Biochemist: The target is the C-terminal OB-fold domain-containing bacterial protein ChsH2, and the site is a face of strands bordered by loops.

Its sequence is: MSAEFVSDLPSEVAPETSCPPIRSGIFTHSVSGENDEPSLLGGYCCACDSYHFPRSRYCRRCLGAVEEARIGGSGRIYSFTAVRTKPPFGLPQPYGVGFVDLTHSGLRVLGLIDPGSIDDCVIGDPVVLAVKPLGHDGTGQACLRPYFTLMKNDTKPAGSRA

The starting design, a 75-residue minibinder, is: GLRRLAEFLESATPKTPEQASRFLKRFVEEFYEEMKEDSEEDFERFQKKLKRLLKDFKGDGTDYFAGFFDLFFPQ

Here is the predicted structure of the unmutated complex.
């Protein structure tokens, strides 16, 4: 088996969840598609009106129940760095890491920054979460990971032949 | 090991975005090398210490690194 089978690189639709998430319950990864903006999943305490990430079963302030909640996927870069040493788990080299202030929940989270955008990042830039295959898990299996991508303000076609 | 990284964290608390960026760079670069040499028990103690040291970074005790480790490390 080596001749014809690779004639078409898998450019067709990749199965929506052909690989598992790196960890369940921390980010959305549904196959809904059209309107589902990716979000981190954390906790919400109704009694304290506060969000948490990661989620715990009980609120740290009041010990009340904490429900799973979308804490957002849009925000602004608070700080970031490019990491140029060899990463674990098949992550690209270099890759980005940064603190992001999420708009919806007000939480500051530490997350991966899209390596394709790291050289264009500026503190304060708007970002949005993407959930895509990125690297692999500890067994070598490909997995979905969330990472923040730049939301460029130039959505207007800037003279491209669009 | 992690003791050296923890001592670094205690000596410098980032107060600006630029300081936080330098902190992240050093943290990430040193963290993996230190973790390769330490036990999982030392890692859990380190995570708790890190959370406490960075509690004031945005005020009330966000678990920045717990969420990051869950997204980065498989378990």
């Amino acid at each position: 088996m080596s001749a014809e089978f690779v004639s078409d690189l898998p450019s067709e639709v990749a199965p929506e969840t052909s690989c598992p998430p790196i960890r369940s319950g921390i980010f959305t990864h549904s196959v809904s598609g059209e309107n589902d903006e990716p979000s981190l999943l954390g906790g919400y305490c109704c009694a304290c009106d506060s969000y948490h990430f990661p989620r715990s079963r009980y609120c740290r302030r009041c010990l009340g129940a904490v429900e799973e909640a979308r804490i957002g996927g849009s925000g602004r870069i608070y700080s970031f760095t490019a990491v140029r040493t060899k990463p674990p788990f098949g992550l690209p080299q270099p890759y980005g890491v940064g603190f992001v202030d999420l708009t919806h929940s007000g939480l500051r989270v530490l997350g991966l920054i899209d390596p394709g955008s790291i050289d264009d990042c500026v503190i304060g830039d708007p970002v949005v979460l993407a959930v895509k295959p990125l690297g692999h898990d500890g067994t070598g299996q490909a997995c979905l990971r969330p990472y923040f991508t730049l939301m460029k303000n130039d959505t207007k076609p800037a003279g491209s032949r669009a | 090991g992690l003791r050296r990284l923890a001592e670094f964290l205690e000596s410098a608390t980032p107060k600006t975005p630029e300081q936080a960026s330098r902190f992240l760079k050093r943290f990430v670069e040193e963290f993996y090398e230190e973790m390769k040499e330490d036990s999982e028990e030392d890692f859990e103690r380190f995570q708790k210490k890190l959370k406490r040291l960075l509690k004031d970074f945005k005020g009330d005790g966000t678990d920045y690194f717990a969420g990051f480790f869950d997204l980065f490390f498989p378990q």

How do they meet?

Structural biologist: All structures and binding changes here come from computation, and none has been measured. The binder's helix 2 lies along the target's strands, from Y78 to V83 and across V97 and F99. Helix 4 covers target P54, L110 and L112, and the tail reaches target I22, R23 and F89. Each variant is compared with the parent, the best design so far.

Biochemist: What happens with A to V at position 20, K to E at 58 and F to E at 72?

Structural biologist: Computed binding is about unchanged. The binder shifts, and E72 only grazes target R23, giving up the phenylalanine's hydrophobic contacts with P88, L91, Y95 and L112. V20 adds target S79 and F99, and E58 reaches R108, so gains may offset losses. The parent stays.

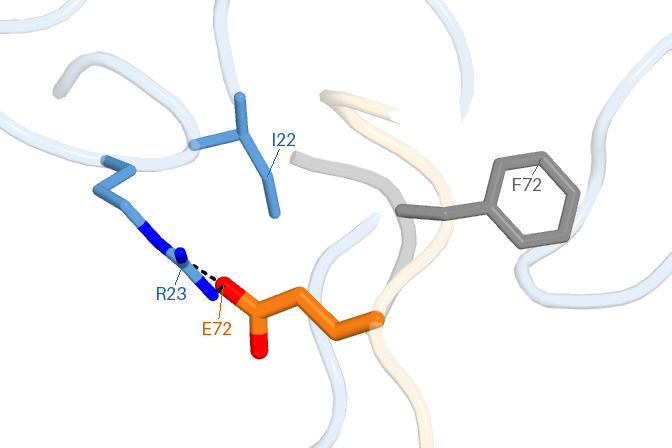
F to E at position 72 near target I22 and R23, with the old binder overlaid on the new pose, the old side chain gray, the new one orange and target residues blue. Each close-up shows one of several predicted models, with close polar atoms joined by dashes; only those that persist from model to model count as bonds in the text.

Biochemist: And P to R at position 74?

Structural biologist: It is expected to neither help nor hurt. The tail proline rests against target I22, F89 and D137, whereas arginine just brushes I22 and R23. Those proline contacts seem dispensable.

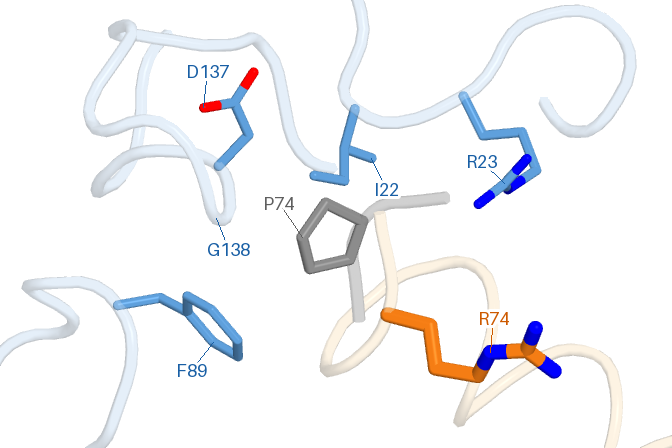
P to R at position 74, with target I22, R23, F89, D137 and G138.

Biochemist: What about K to N at position 25?

Structural biologist: Computed binding holds level. In helix 2, the lysine's contact with target T81 becomes a hydrogen bond from asparagine, apparently an even trade.

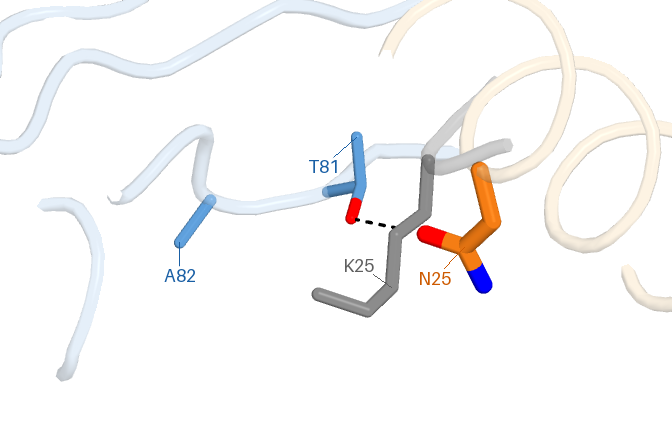
K to N at position 25, beside target T81 and A82.

Biochemist: How does Y to E at position 64 fare?

Structural biologist: The edit is computed to be neutral. Glutamate in helix 4 still reaches target F99 and R108, as tyrosine does, and its charge may suit the arginine. The starting design remains the parent.

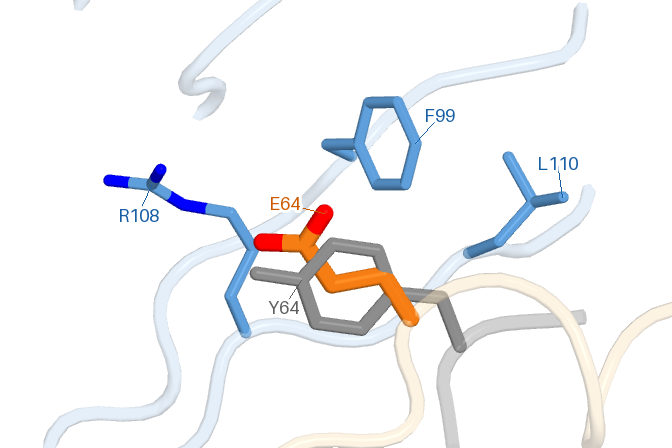
Y to E at position 64, with target F99, R108 and L110.

Biochemist: Take E to M at position 18, K to Y at 25 and K to D at 58.

Structural biologist: Computed binding goes down. In the parent, E18 skims target I123, K25 meets T81 and K58 has no stable partner. The variant cannot be placed reliably, so contacts do not reveal the cause.

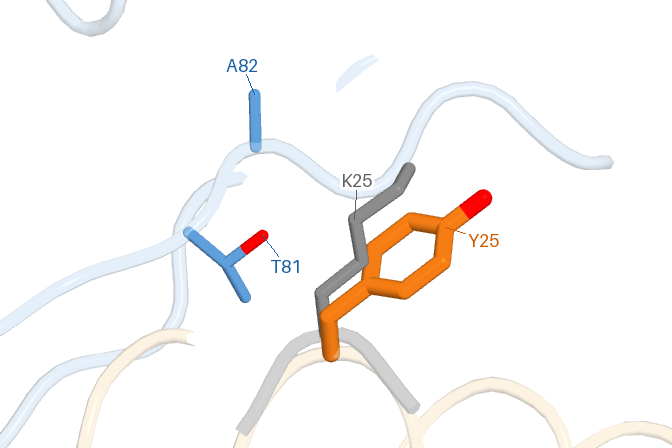
K to Y at position 25, near target T81 and A82.

Biochemist: What does S to P at position 21 do?

Structural biologist: It is expected to hurt. The serine hydrogen-bonds to the backbone of target F80. Proline has no hydroxyl and can distort a helix, and either could explain the result, though the variant's position on the target is uncertain.

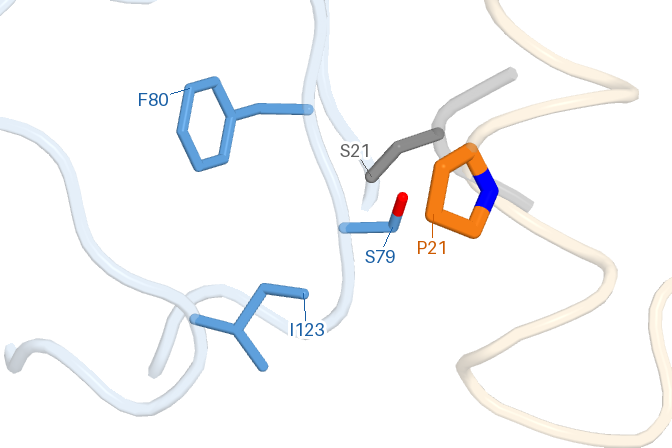
S to P at position 21, with target S79, F80 and I123.

Biochemist: And Y to H at position 32?

Structural biologist: Computed binding goes up. Tyrosine leans on target P88, while histidine hydrogen-bonds to T85, Y95 and the backbone of K86, and touches P87. A smaller ring with polar nitrogens probably suits this loop's hydroxyls and backbone better. Binder F31 picks up P88, and this variant becomes the parent.

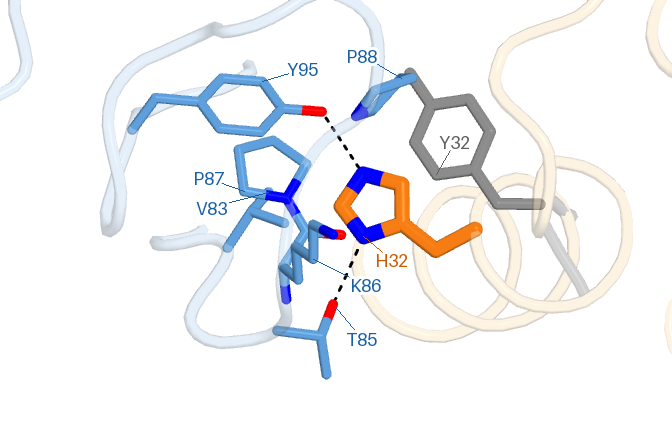
Y to H at position 32, among target V83, T85, K86, P87, P88 and Y95.

Biochemist: What comes of A to Q at position 20, F to K at 43 and F to L at 72?

Structural biologist: Together they are computed to be strongly favorable. Q20 keeps the alanine's contacts with target Y78 and F99 and adds a hydrogen bond to S79. L72 touches less than phenylalanine but retains target L112 and the backbone hydrogen bond to R145. Position 43, in helix 3, has no lasting contact either way. The S79 bond may contribute, but no edit can be credited alone. All three enter the parent.

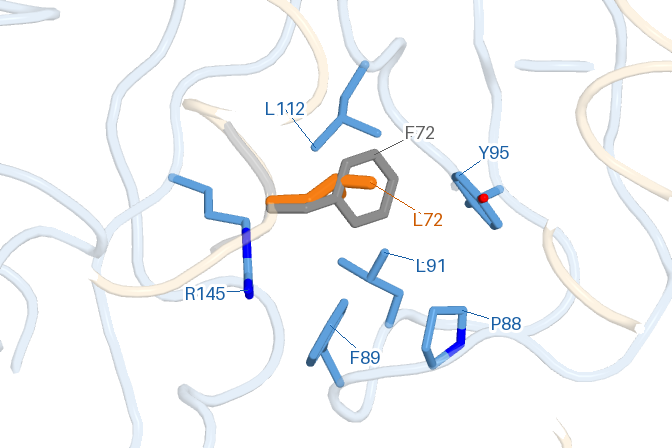
F to L at position 72, with target P88, F89, L91, Y95, L112 and R145.

Biochemist: How about K to I at position 25, D to N at 70 and F to L at 73?

Structural biologist: Computed binding goes down sharply. I25 still touches target T81, L73 still touches F89, and the backbone bonds to R23 survive. Neutral N70, however, loses the aspartate's salt bridge with target R23, a plausible cause that is not isolated here.

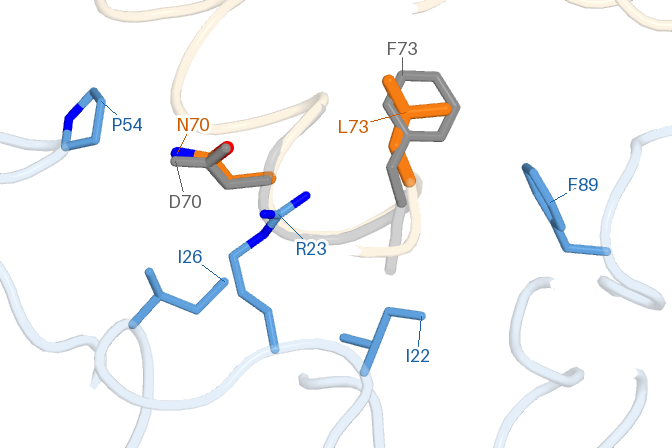
D to N at position 70 and F to L at 73, with target I22, R23, I26, P54 and F89.

Biochemist: Consider L to N at position 24, E to W at 37 and P to G at 74.

Structural biologist: These are expected to hurt badly. The parent's L24 nestles among target F80, T81, V97, F99 and L110, a largely hydrophobic patch ill suited to asparagine. E37 has no regular partner, and P74 touches target I22. With no trustworthy pose for the variant, losing the leucine is only a suspected cause.

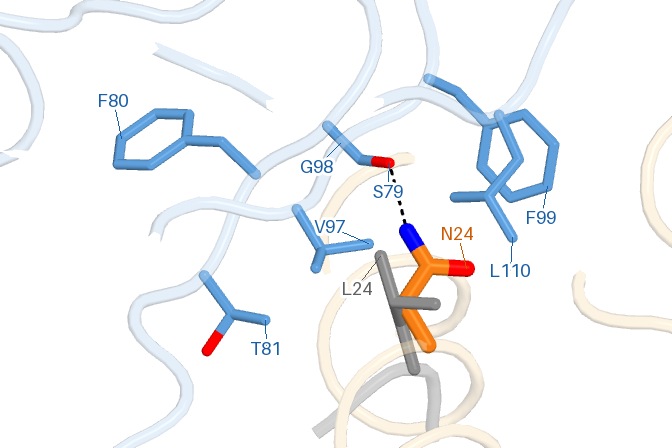
L to N at position 24, with target S79, F80, T81, V97, G98, F99 and L110.

Biochemist: And L to F at position 24, Y to N at 64 and P to Q at 74?

Structural biologist: The combination is computed to be very unfavorable, and its placement is unresolved. Phenylalanine is hydrophobic but may be too bulky for the leucine's space. Asparagine may also be too short to replace Y64 against target F99 and R108, so the blame cannot be assigned.

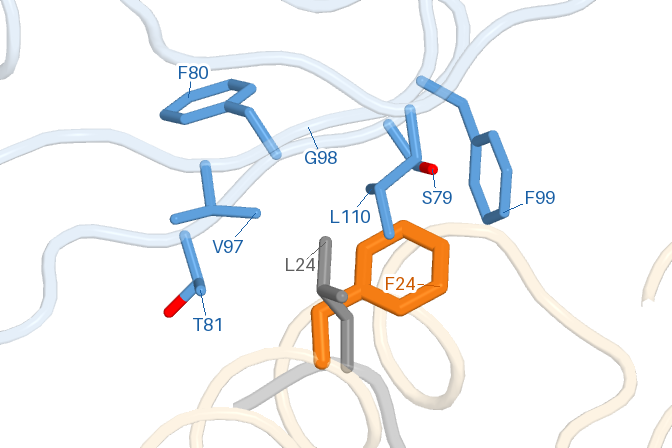
L to F at position 24, with target S79, F80, T81, V97, G98, F99 and L110.

Biochemist: What about R to E at position 26?

Structural biologist: Computed binding goes down. Neither side chain at this helix 2 position keeps hold of the target. Elsewhere, binder L9 loses target F99 and G61 loses its backbone bond to R60. The charge reversal may act indirectly, but local contacts do not explain it.

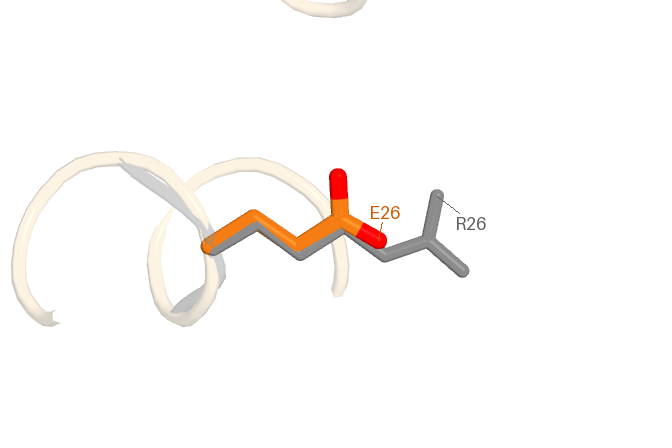
R to E at position 26, with no target residue near enough to show.

Biochemist: How do L to F at position 2, Q to P at 20 and F to L at 65 turn out?

Structural biologist: They are expected to hurt considerably. P20 loses the glutamine's contacts with target Y78, S79 and F99, and L65 hardly reaches target L110, which phenylalanine covers. Position 2 stays off the interface. Binder L24 also leaves target F99, suggesting that proline may unsettle helix 2.

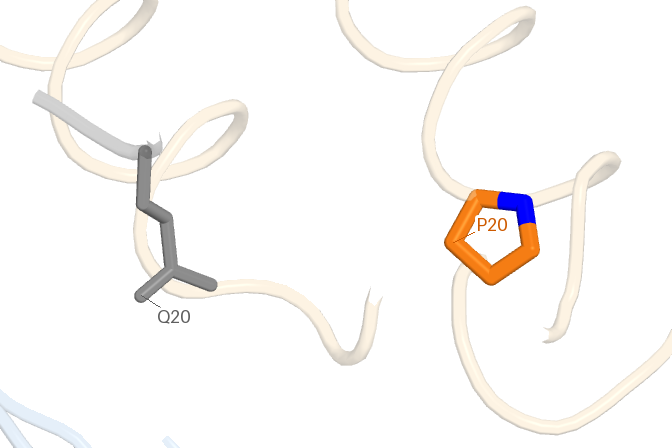
Q to P at position 20, with the old binder overlaid on the new pose and no target residue near enough to show.

Biochemist: And Y to D at position 64?

Structural biologist: Computed binding goes down steeply. Aspartate keeps target F99 but loses R108. The longer glutamate reaches both and is tolerated, so reach probably matters more than charge, although that comparison involves an earlier parent.

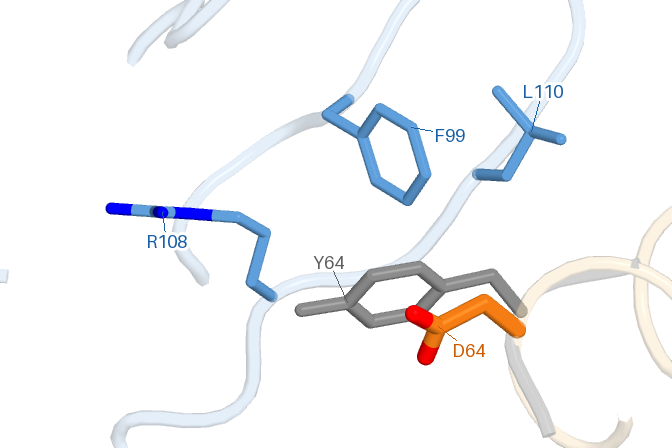
Y to D at position 64, with target F99, R108 and L110.

Biochemist: What follows from F to D at position 31, E to Y at 37 and F to Q at 73?

Structural biologist: This variant is computed to be highly unfavorable. D31 loses the phenylalanine's contact with target P88, and neighboring binder H32 loses its hydrogen bond to T85. Q73 retains target R23 and F89, while position 37 stays unengaged. A weaker hold on the P88 loop is a reasonable inference.

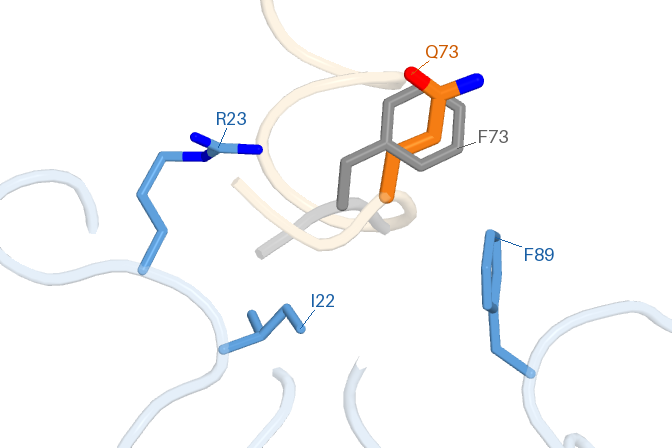
F to Q at position 73, with target I22, R23 and F89.

Biochemist: Take P to F at position 17, G to Q at 61 and D to Y at 63.

Structural biologist: Computed binding goes down a long way. In the parent, P17 sits against target Y78 and I123, G61 makes a backbone hydrogen bond to R60, and D63 forms a salt bridge with it. Tyrosine cannot supply that charge, and all three replacements add bulk, but the pose is too uncertain to separate these explanations.

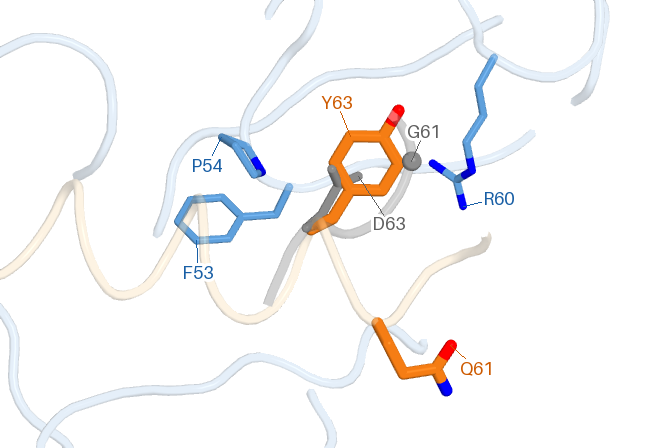
D to Y at position 63 and G to Q at 61, with target F53, P54 and R60.

Biochemist: What happens with Q to S at position 20, K to H at 25 and M to I at 35?

Structural biologist: They are expected to help. S20 gives up target F99 but keeps Y78 and the hydrogen bond to S79. H25 only brushes target T81, and I35 touches P88 as methionine does. Binder F23 gains target F99 and F27 gains L110, so helix 2 may settle better, though no single edit is isolated. All three are kept.

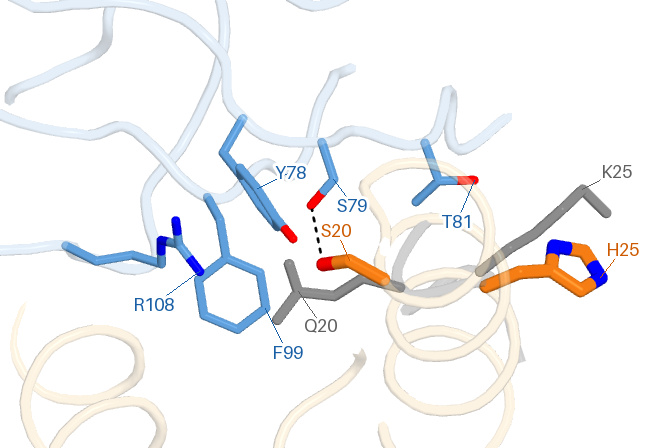
Q to S at position 20 and K to H at 25, with target Y78, S79, T81, F99 and R108.

Biochemist: Which design is best overall?

Structural biologist: That one, with computed binding far above the start and a confidently predicted interface. It carries S20, H25, H32, I35, K43 and L72.

Its sequence is: GLRRLAEFLESATPKTPEQSSRFLHRFVEEFHEEIKEDSEEDKERFQKKLKRLLKDFKGDGTDYFAGFFDLLFPQ

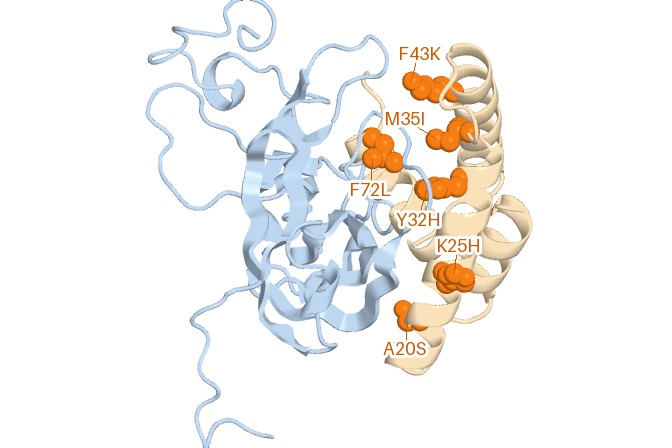
The final complex, with the target pale blue, the binder pale orange and side chains that differ from the start as orange spheres.

Biochemist: What does this target want from a binder?

Structural biologist: The predictions favor hydrophobic contacts bordered by well-placed polar groups. On the binder, that means leucine at 24 against the target's strands, hydrogen-bonding side chains at 20 and 21 for target S79 and F80, and histidine at 32 for T85 and Y95, with F31 beside P88. In helix 4, they favor a side chain at 64 long enough to span target F99 and R108, hydrophobic F68 and L72 near L112, and acids at 63 and 70 facing R60 and R23. Positions 25 and 74 tolerate some change.

They disfavor proline at 20 or 21, aspartate at 64 and glutamate at 26. Replacing L24, F31 or either acid also looks risky, although that evidence, like much of it for position 20, comes from combined edits.